Scientist: Our target is a Bacteroidota protein annotated as containing an antitoxin Xre-like helix-turn-helix domain, and the binder is an 87-residue minibinder.

The target sequence is MATNREQRDSNKNRVEEPIASYGAVTSVFNRFAIKDDYKLLKKAREGLKTDVFYSLADAIKMPEKALASVINLSPRTISNYRDQEKGLDPIYSEHLLKLINLYSFGKEIFGNLDEFTLWMNRPFWNSSDKPIDFISTSGGVDLIYEEIEKLAQGYPV

The starting design is MSLREQLEMQREYAPYLSLAVIKRWAKKLMELLETEEYKRKYSSPESRKIIERIRKIVEKILATDDREEAKRLFKELIDAELELLSQ

Backbone model:
């Protein structure tokens, strides 16, 4: 799978790097960041290929064991799905799609994934909990998405 | 969560926001300031002074391309909004 890497930037007139990995990173957000709830759920019902899980882990620089834990699967279970060429069950597929959507939106709102990651790991408002602690459930992902949405929209007096 | 609490939360999160988001905020607030509803809600001389300060801060945010300056101005904007709520 070795090809060129690094064109997550849209300015083709400059940044050129390792390519297969960059293509995969760009592809996961471009192909699977779905804002429309109906379309997201229809896609989840089809069952995502495990490629999507591995691509997301790489894109957000999260260890595979950590991302597996977030979606309530073991890495072994995911590799078994891959080896059987079986799509992930709808509940795990939905969770992954919501995470992809969250990180795509966070990248936009915070400027880049590194800044979004810093925010995700900082204690949440009036709490010792961190945003990252909430994404292990689909409802928690929705909560964090709503918080980012509020940050992007503002609180006009 | 009250509007005051929401603004205080936003003030804490300001250091993490992109320049583009801060500018979107400023633009939306500028549009809101011109509505009849907003003018009616904050009609006192004291509130109008604060709103004029808010407008100037928004103009500065929209003019800068420096993210660190925009973050400082955004904090000032939120502080002015909190002051407006106290009227």
């Amino acid at each position: 799978m070795a090809t060129n890497r690094e064109q997550r930037d849209s300015n083709k007139n400059r940044v050129e790097e390792p390519i297969a990995s960059y293509g995969a990173v760009t592809s996961v957000f471009n192909r699977f960041a779905i804002k429309d709830d109906y379309k997201l759920l229809k896609k989840a019902r089809e069952g995502l290929k495990t490629d999507v899980f591995y691509s997301l882990a790489d894109a957000i620089k999260m260890p595979e064991k950590a991302l597996a834990s977030v979606i309530n699967l073991s890495p072994r279970t995911i590799s078994n799905y891959r080896d059987q060429e079986k799509g992930l069950d709808p509940i795990y597929s939905e969770h992954l799609l919501k995470l992809i959507n969250l990180y795509s939106f966070g990248k936009e709102i915070f400027g880049n994934l590194d800044e979004f990651t810093l925010w995700m790991n900082r204690p949440f408002w009036n709490s010792s909990d961190k945003p990252i602690d909430f994404i292990s459930t689909s409802g928690g992902v929705d909560l964090i998405y709503e918080e980012i949405e509020k940050l992007a929209q503002g609180y006009p007096v | 969560m009250s509007l005051r609490e929401q603004l205080e939360m936003q003030r804490e999160y300001a250091p993490y926001l992109s320049l583009a988001v801060i500018k979107r905020w400023a633009k939306k607030l500028m549009e809101l300031l011109e509505t009849e509803e907003y003018k009616r809600k904050y009609s006192s001389p004291e509130s109008r002074k604060i709103i004029e300060r808010i407008r100037k801060i928004v103009e500065k945010i929209l003019a800068t391309d420096d993210r660190e300056e925009a973050k400082r101005l955004f904090k000032e904007l939120i502080d002015a909004e909190l002051e407006l709520l106290s009227q």

Where does it sit?

Colleague: Near the target's C-terminus. The site includes helical residues I109, F110, W119 and L151, a loop carrying R122, F124 and W125, and the tail from G154 to V157. The binder meets it mainly with its first two helices. All structures and binding effects here come from prediction, with no laboratory measurement behind them.

Scientist: What does V21T do, in the binder's second helix?

Colleague: Predicted binding is about the same. V21 packs against target I109, whereas the similarly sized threonine hydrogen-bonds to that residue's backbone. Binder Y38 also gains a bond to the backbone of target V157, but the starting design stays.

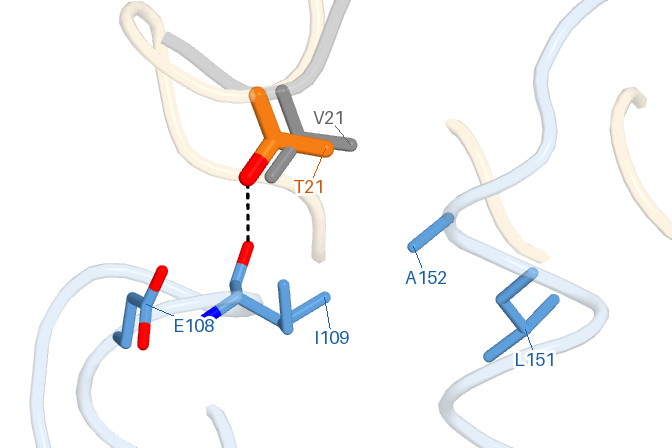
Binder V21T near target I109, with the old side chain gray, the new one orange and target residues blue. Only one of the repeated predictions is pictured each time, with dashes for its possible hydrogen bonds; the text counts only contacts that most of the models share.

Scientist: And L17S together with E81L?

Colleague: Predicted binding is weaker. L17, in the loop after the first helix, only grazes target I109, F110 and L151, while E81, in the fifth helix, packs on target V157 and bonds to its backbone. The variant has no reliable placement, and either replacement could be responsible.

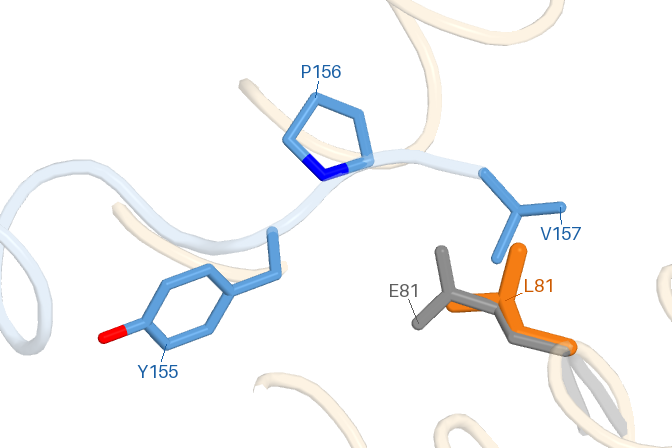
E81L near target Y155, P156 and V157, with the variant overlaid on the earlier design's pose.

Scientist: What about Y13W, in the first helix?

Colleague: The modelled interface holds about level. Y13 packs on target W119 and L151 and hydrogen-bonds to the W125 backbone. Tryptophan loses that bond but adds packing on R122 and F124, while nearby binder residues lose W125. The broader ring may offset those losses; tyrosine stays.

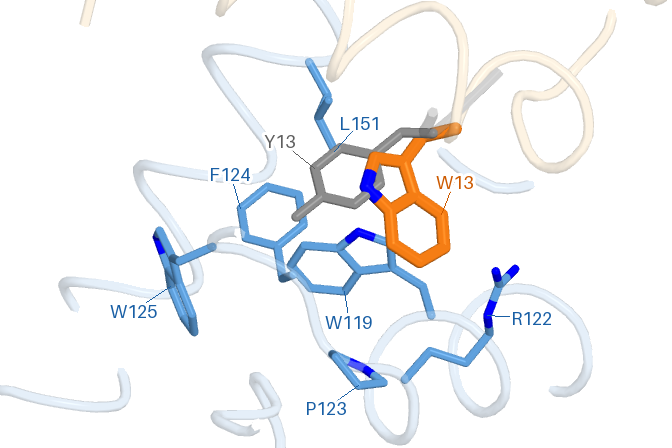
Y13W among target W119, R122, F124 and L151.

Scientist: How does L7W with E8K fare?

Colleague: The modelled interface deteriorates. In the first helix, L7 rests on target Y155 and V157, and E8 on W125. With added bulk at one position and reversed charge at the other, the binder's placement becomes uncertain, so the cause is unresolved.

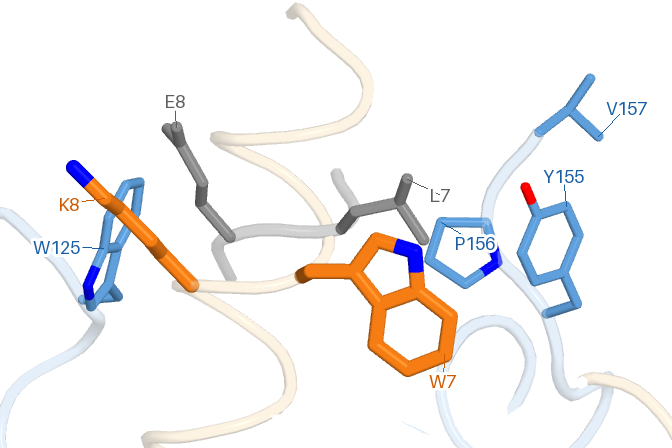
L7W and E8K near target W125, Y155 and V157.

Scientist: What follows from R67Q, in the fifth helix?

Colleague: Little changes in predicted binding. R67 only brushes target E115, and neutral glutamine makes no lasting contact. Binder S18 also loses its packing on target F110. The charge seems dispensable here, though the replacement is not kept.

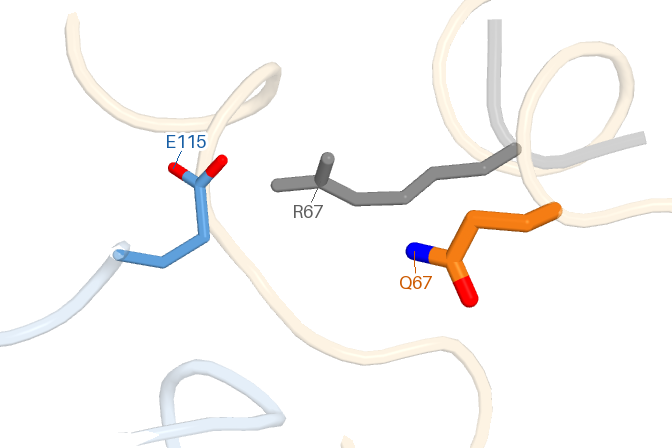
R67Q near target E115.

Scientist: What happens with Y13L?

Colleague: Predicted binding is weaker, and the binder has no dependable pose. Leucine remains hydrophobic, but lacks both the ring that meets target W119 and L151 and the hydroxyl. Hydrophobicity alone appears insufficient here.

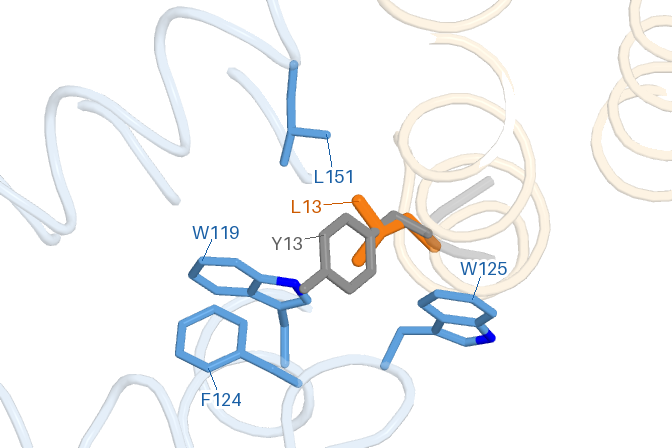
Y13L near target W119, W125 and L151.

Scientist: And E12N, one residue earlier?

Colleague: The modelled interface improves greatly, making this the best design so far. E12 forms a salt bridge with target R122 and packs on W125; the shorter, neutral asparagine keeps only the packing. Binder M1 now reaches target W125, M9 reaches K150 and Y13 reaches F124, while some tail contacts disappear. Perhaps the first helix settles better without the salt bridge.

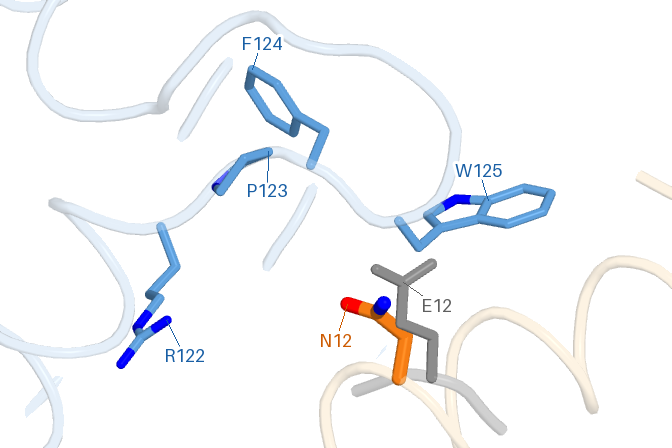
E12N beside target R122 and W125.

Scientist: What does V21T do when paired with W25N?

Colleague: Predicted binding is stronger, and both replacements are carried forward. T21 keeps valine's packing on target I109 and adds a bond to its backbone. Further along the second helix, N25 trades tryptophan's packing on L151, G154 and Y155 for a bond to the L151 backbone. Binder K28 also bonds to the backbone of target A152. Exposed backbone plausibly suits small polar side chains. V21T alone was neutral in an earlier design, but W25N is never isolated.

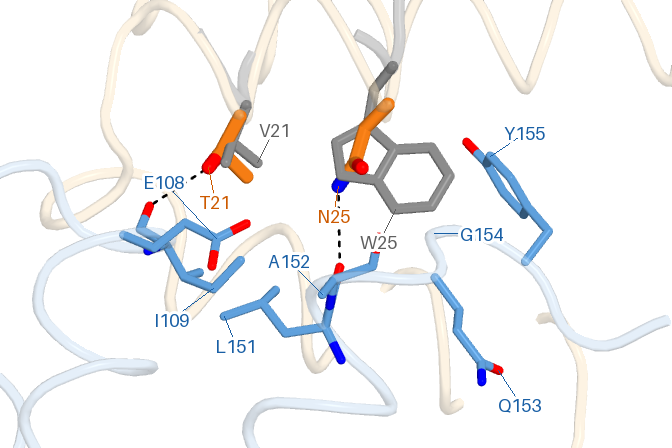
W25N and V21T near target I109, L151, G154 and Y155.

Scientist: How about Q6F, early in the first helix?

Colleague: The modelled interface improves, giving a new best design so far. Glutamine packs on target P156 alone, whereas phenylalanine also covers G154 and Y155, and binder L3 joins it on Y155. Some packing on target L151 is lost, but a flat ring probably suits the tail's glycine, tyrosine and proline.

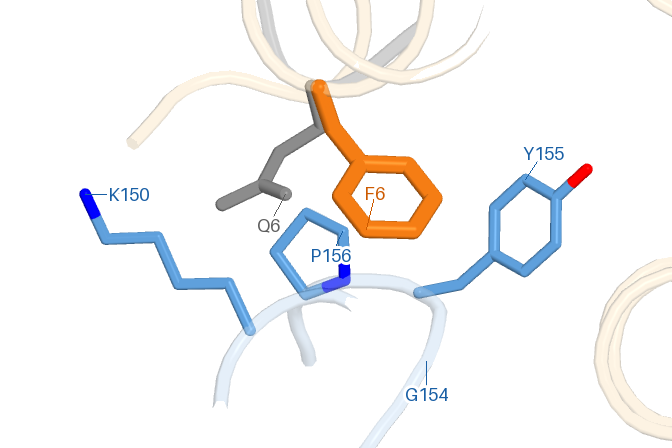
Q6F beside target G154, Y155 and P156.

Scientist: What comes of E5S with Y13I?

Colleague: Predicted binding is much weaker, with no trustworthy pose. E5 packs on target W125. Y13 by now contacts W119, F124, W125, E147 and L151, hydrogen-bonding to E147 and the W125 backbone. Isoleucine's side chain cannot make such bonds, making it the likelier cause, though E5S may contribute.

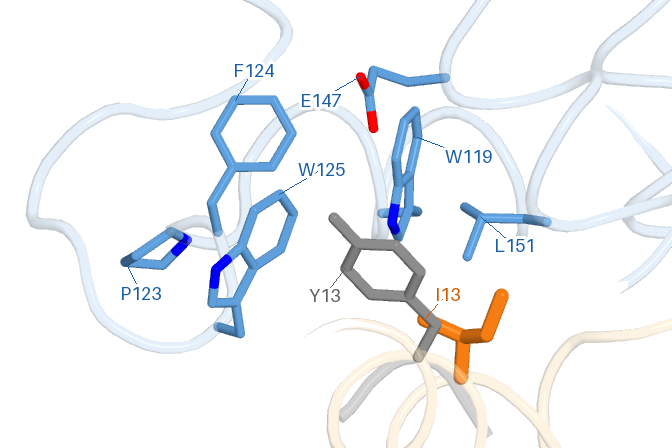
Y13I near target W119, F124, W125 and E147.

Scientist: And Y13F alone?

Colleague: The modelled interface deteriorates sharply. Phenylalanine still packs on target W119 and L151, but turns from F124, W125 and E147 toward F110 and I148, and the hydrogen bonds vanish. Binder Y16 and N25 lose bonds too, although Q10 and N12 gain some. Since only a hydroxyl is removed, that group probably holds the ring in position.

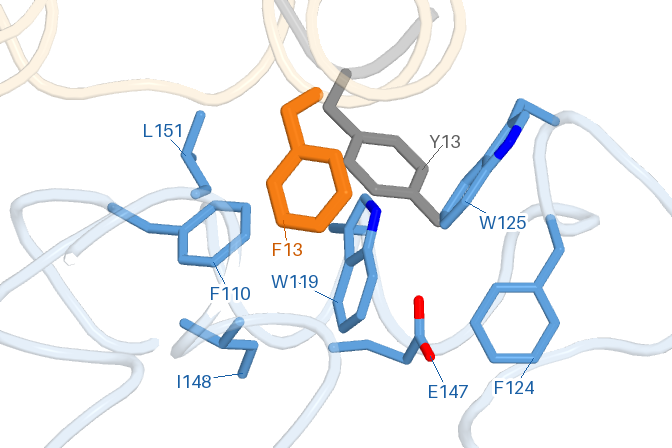
Y13F among target F110, W119, E147, I148 and L151.

Scientist: What about N25Y and L32Y, both in the second helix?

Colleague: Predicted binding is essentially unchanged, so neither is kept. Y25 exchanges the bond to the target L151 backbone for packing on G154 and Y155, and Y32 adds V157 to leucine's contact with Y155. Binder F6, however, loses G154 and Y155. The rings may simply be competing for the same surface.

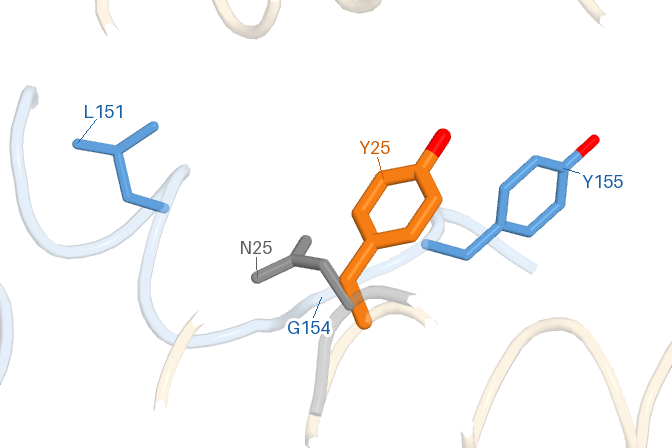
N25Y near target L151, G154 and Y155.

Scientist: How does Y13D fare?

Colleague: Predicted binding is far weaker. Aspartate hydrogen-bonds to target W119 and touches L151, but loses tyrosine's contacts with F124, W125 and E147. It is probably too short, and its negative charge ill suited to a largely hydrophobic pocket beside a glutamate.

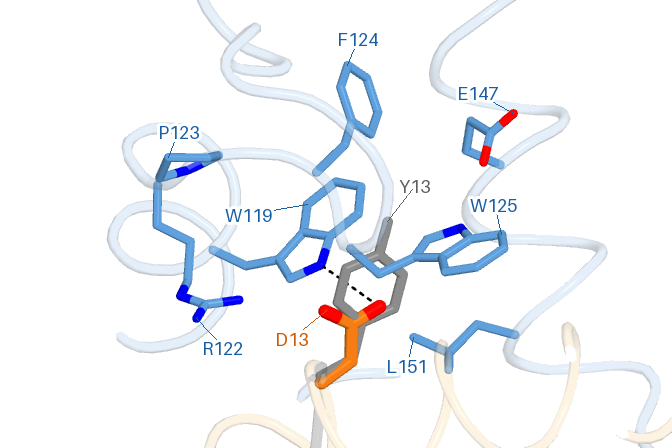
Y13D near target W119, E147 and L151.

Scientist: What does E8H do?

Colleague: The modelled interface is about as good as before. Histidine packs on target W125 just as glutamate does, suggesting that this contact needs no negative charge. Packing shifts a little elsewhere, and E8 stays.

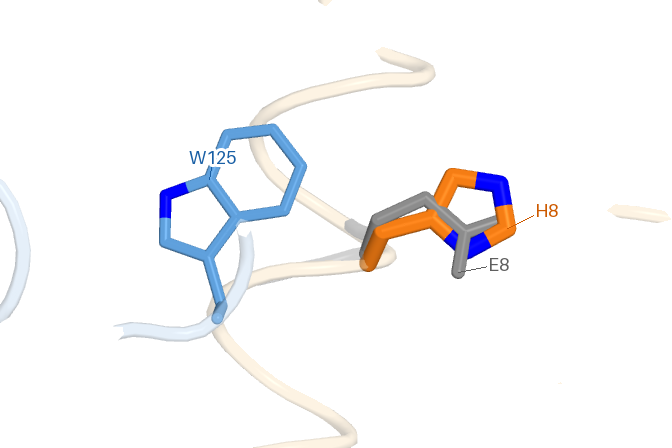
E8H beside target W125.

Scientist: And E5Y with L7F?

Colleague: The modelled interface deteriorates severely. Y5 retains glutamate's packing on target W125, and F7 packs on Y155, which leucine only skims. Yet binder M1 loses W125, and Y13 loses F124 and its bond to the W125 backbone. The added bulk may displace the first helix, though neither replacement can be singled out.

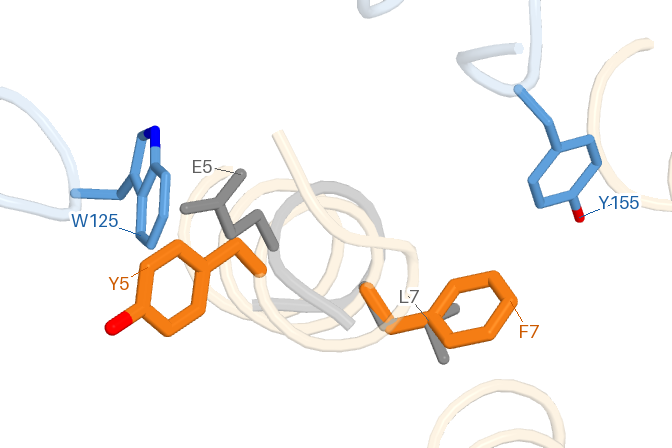
E5Y and L7F near target W125 and Y155.

Scientist: What happens with L3K and Y13P?

Colleague: Predicted binding is much weaker. K3 keeps leucine's contact with target Y155, and adds packing and a backbone bond at V157. P13 retains only W119 and L151, while binder M1 and E5 lose W125. Proline lacks tyrosine's reach and tends to disrupt helices, so it is the likelier cause, although the two are not separated.

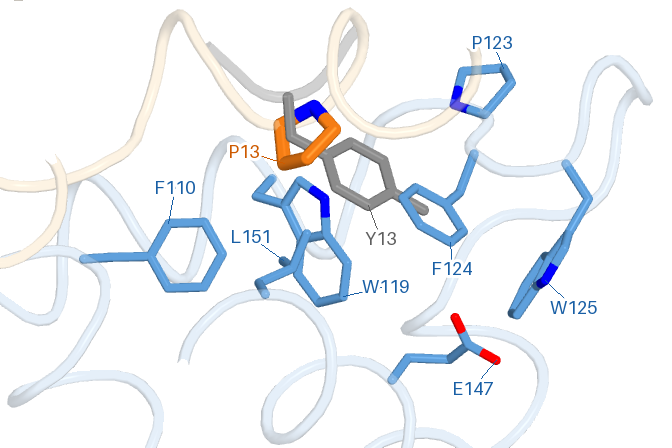
Y13P near target W119, W125 and L151.

Scientist: How about L17I with E81Y?

Colleague: There is no real change in predicted binding. I17 keeps leucine's packing on target F110 and adds L151. E81 at this stage packs on and hydrogen-bonds to target Y155, whereas Y81 has no consistent contact. Gain and loss may cancel, and neither replacement is kept.

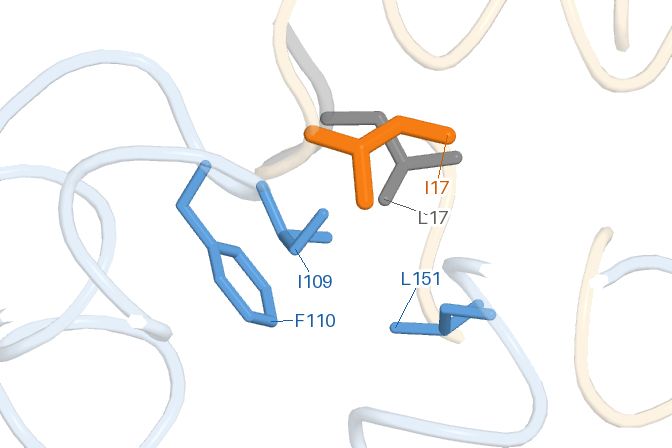
L17I beside target F110 and L151.

Scientist: And Q10L with R24H?

Colleague: The modelled interface improves, and both are kept. Q10 lightly touches target L151 and Y155, and leucine grazes only L151. In the second helix, R24 bonds to the backbone of target A152; histidine also bonds to that of Q153, which binder K28 releases. The compact ring may fit this helix end well, but these modest changes do not show which replacement helps.

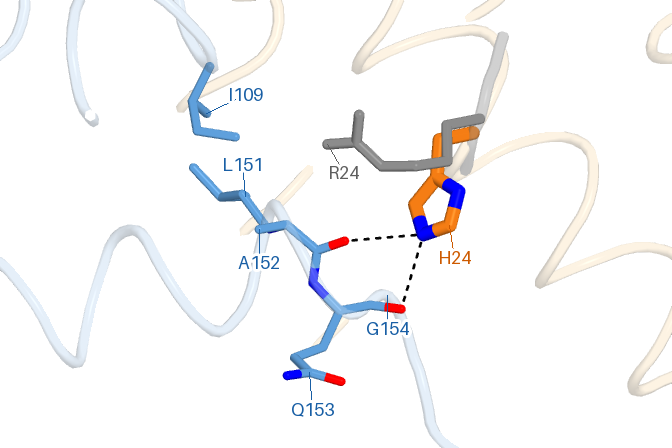
R24H beside target A152 and Q153.

Scientist: Which design is best overall?

Colleague: That one, carrying Q6F, Q10L, E12N, V21T, R24H and W25N. Its predicted binding is far stronger than the starting design's, and its interface is modelled with confidence.

Its sequence is MSLREFLEMLRNYAPYLSLATIKHNAKKLMELLETEEYKRKYSSPESRKIIERIRKIVEKILATDDREEAKRLFKELIDAELELLSQ

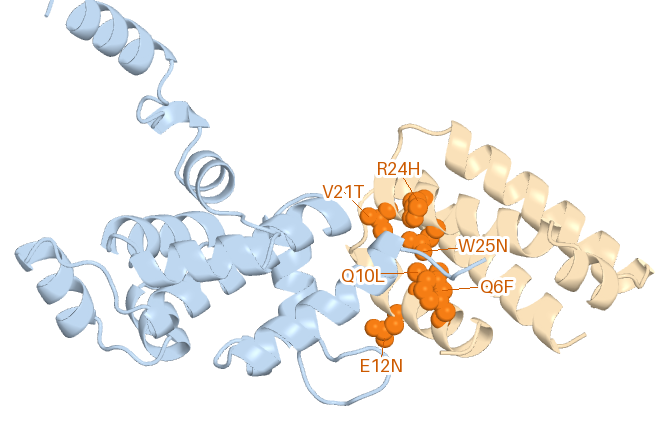
The final complex, with the target pale blue, the binder pale orange and side chains that differ from the start as orange spheres.

Scientist: So what does this target want from a binder?

Colleague: Above all, the predictions favor tyrosine at binder position 13, packing among target W119, F124 and L151 and bonding to E147 and the W125 backbone. A large ring with a polar group seems necessary, as only tryptophan was tolerated in its place. Beside it, binder Y16 packs on target F110, L118 and W119 and bonds to R122.

They also favor neutral asparagine at binder position 12 against target W125, and an aromatic ring at position 6 against the tail. Binder S18, T21, H24 and N25 supply polar groups for the target backbone at I109 and from L151 to Q153, although the last three were adopted in paired replacements, as was L10.

The predictions argue against aliphatic, acidic or proline side chains at binder position 13, removing its hydroxyl, or adding rings at 5 and 7 together. Extra contacts with the target's tail do not appear to compensate for loosening the hold around W125.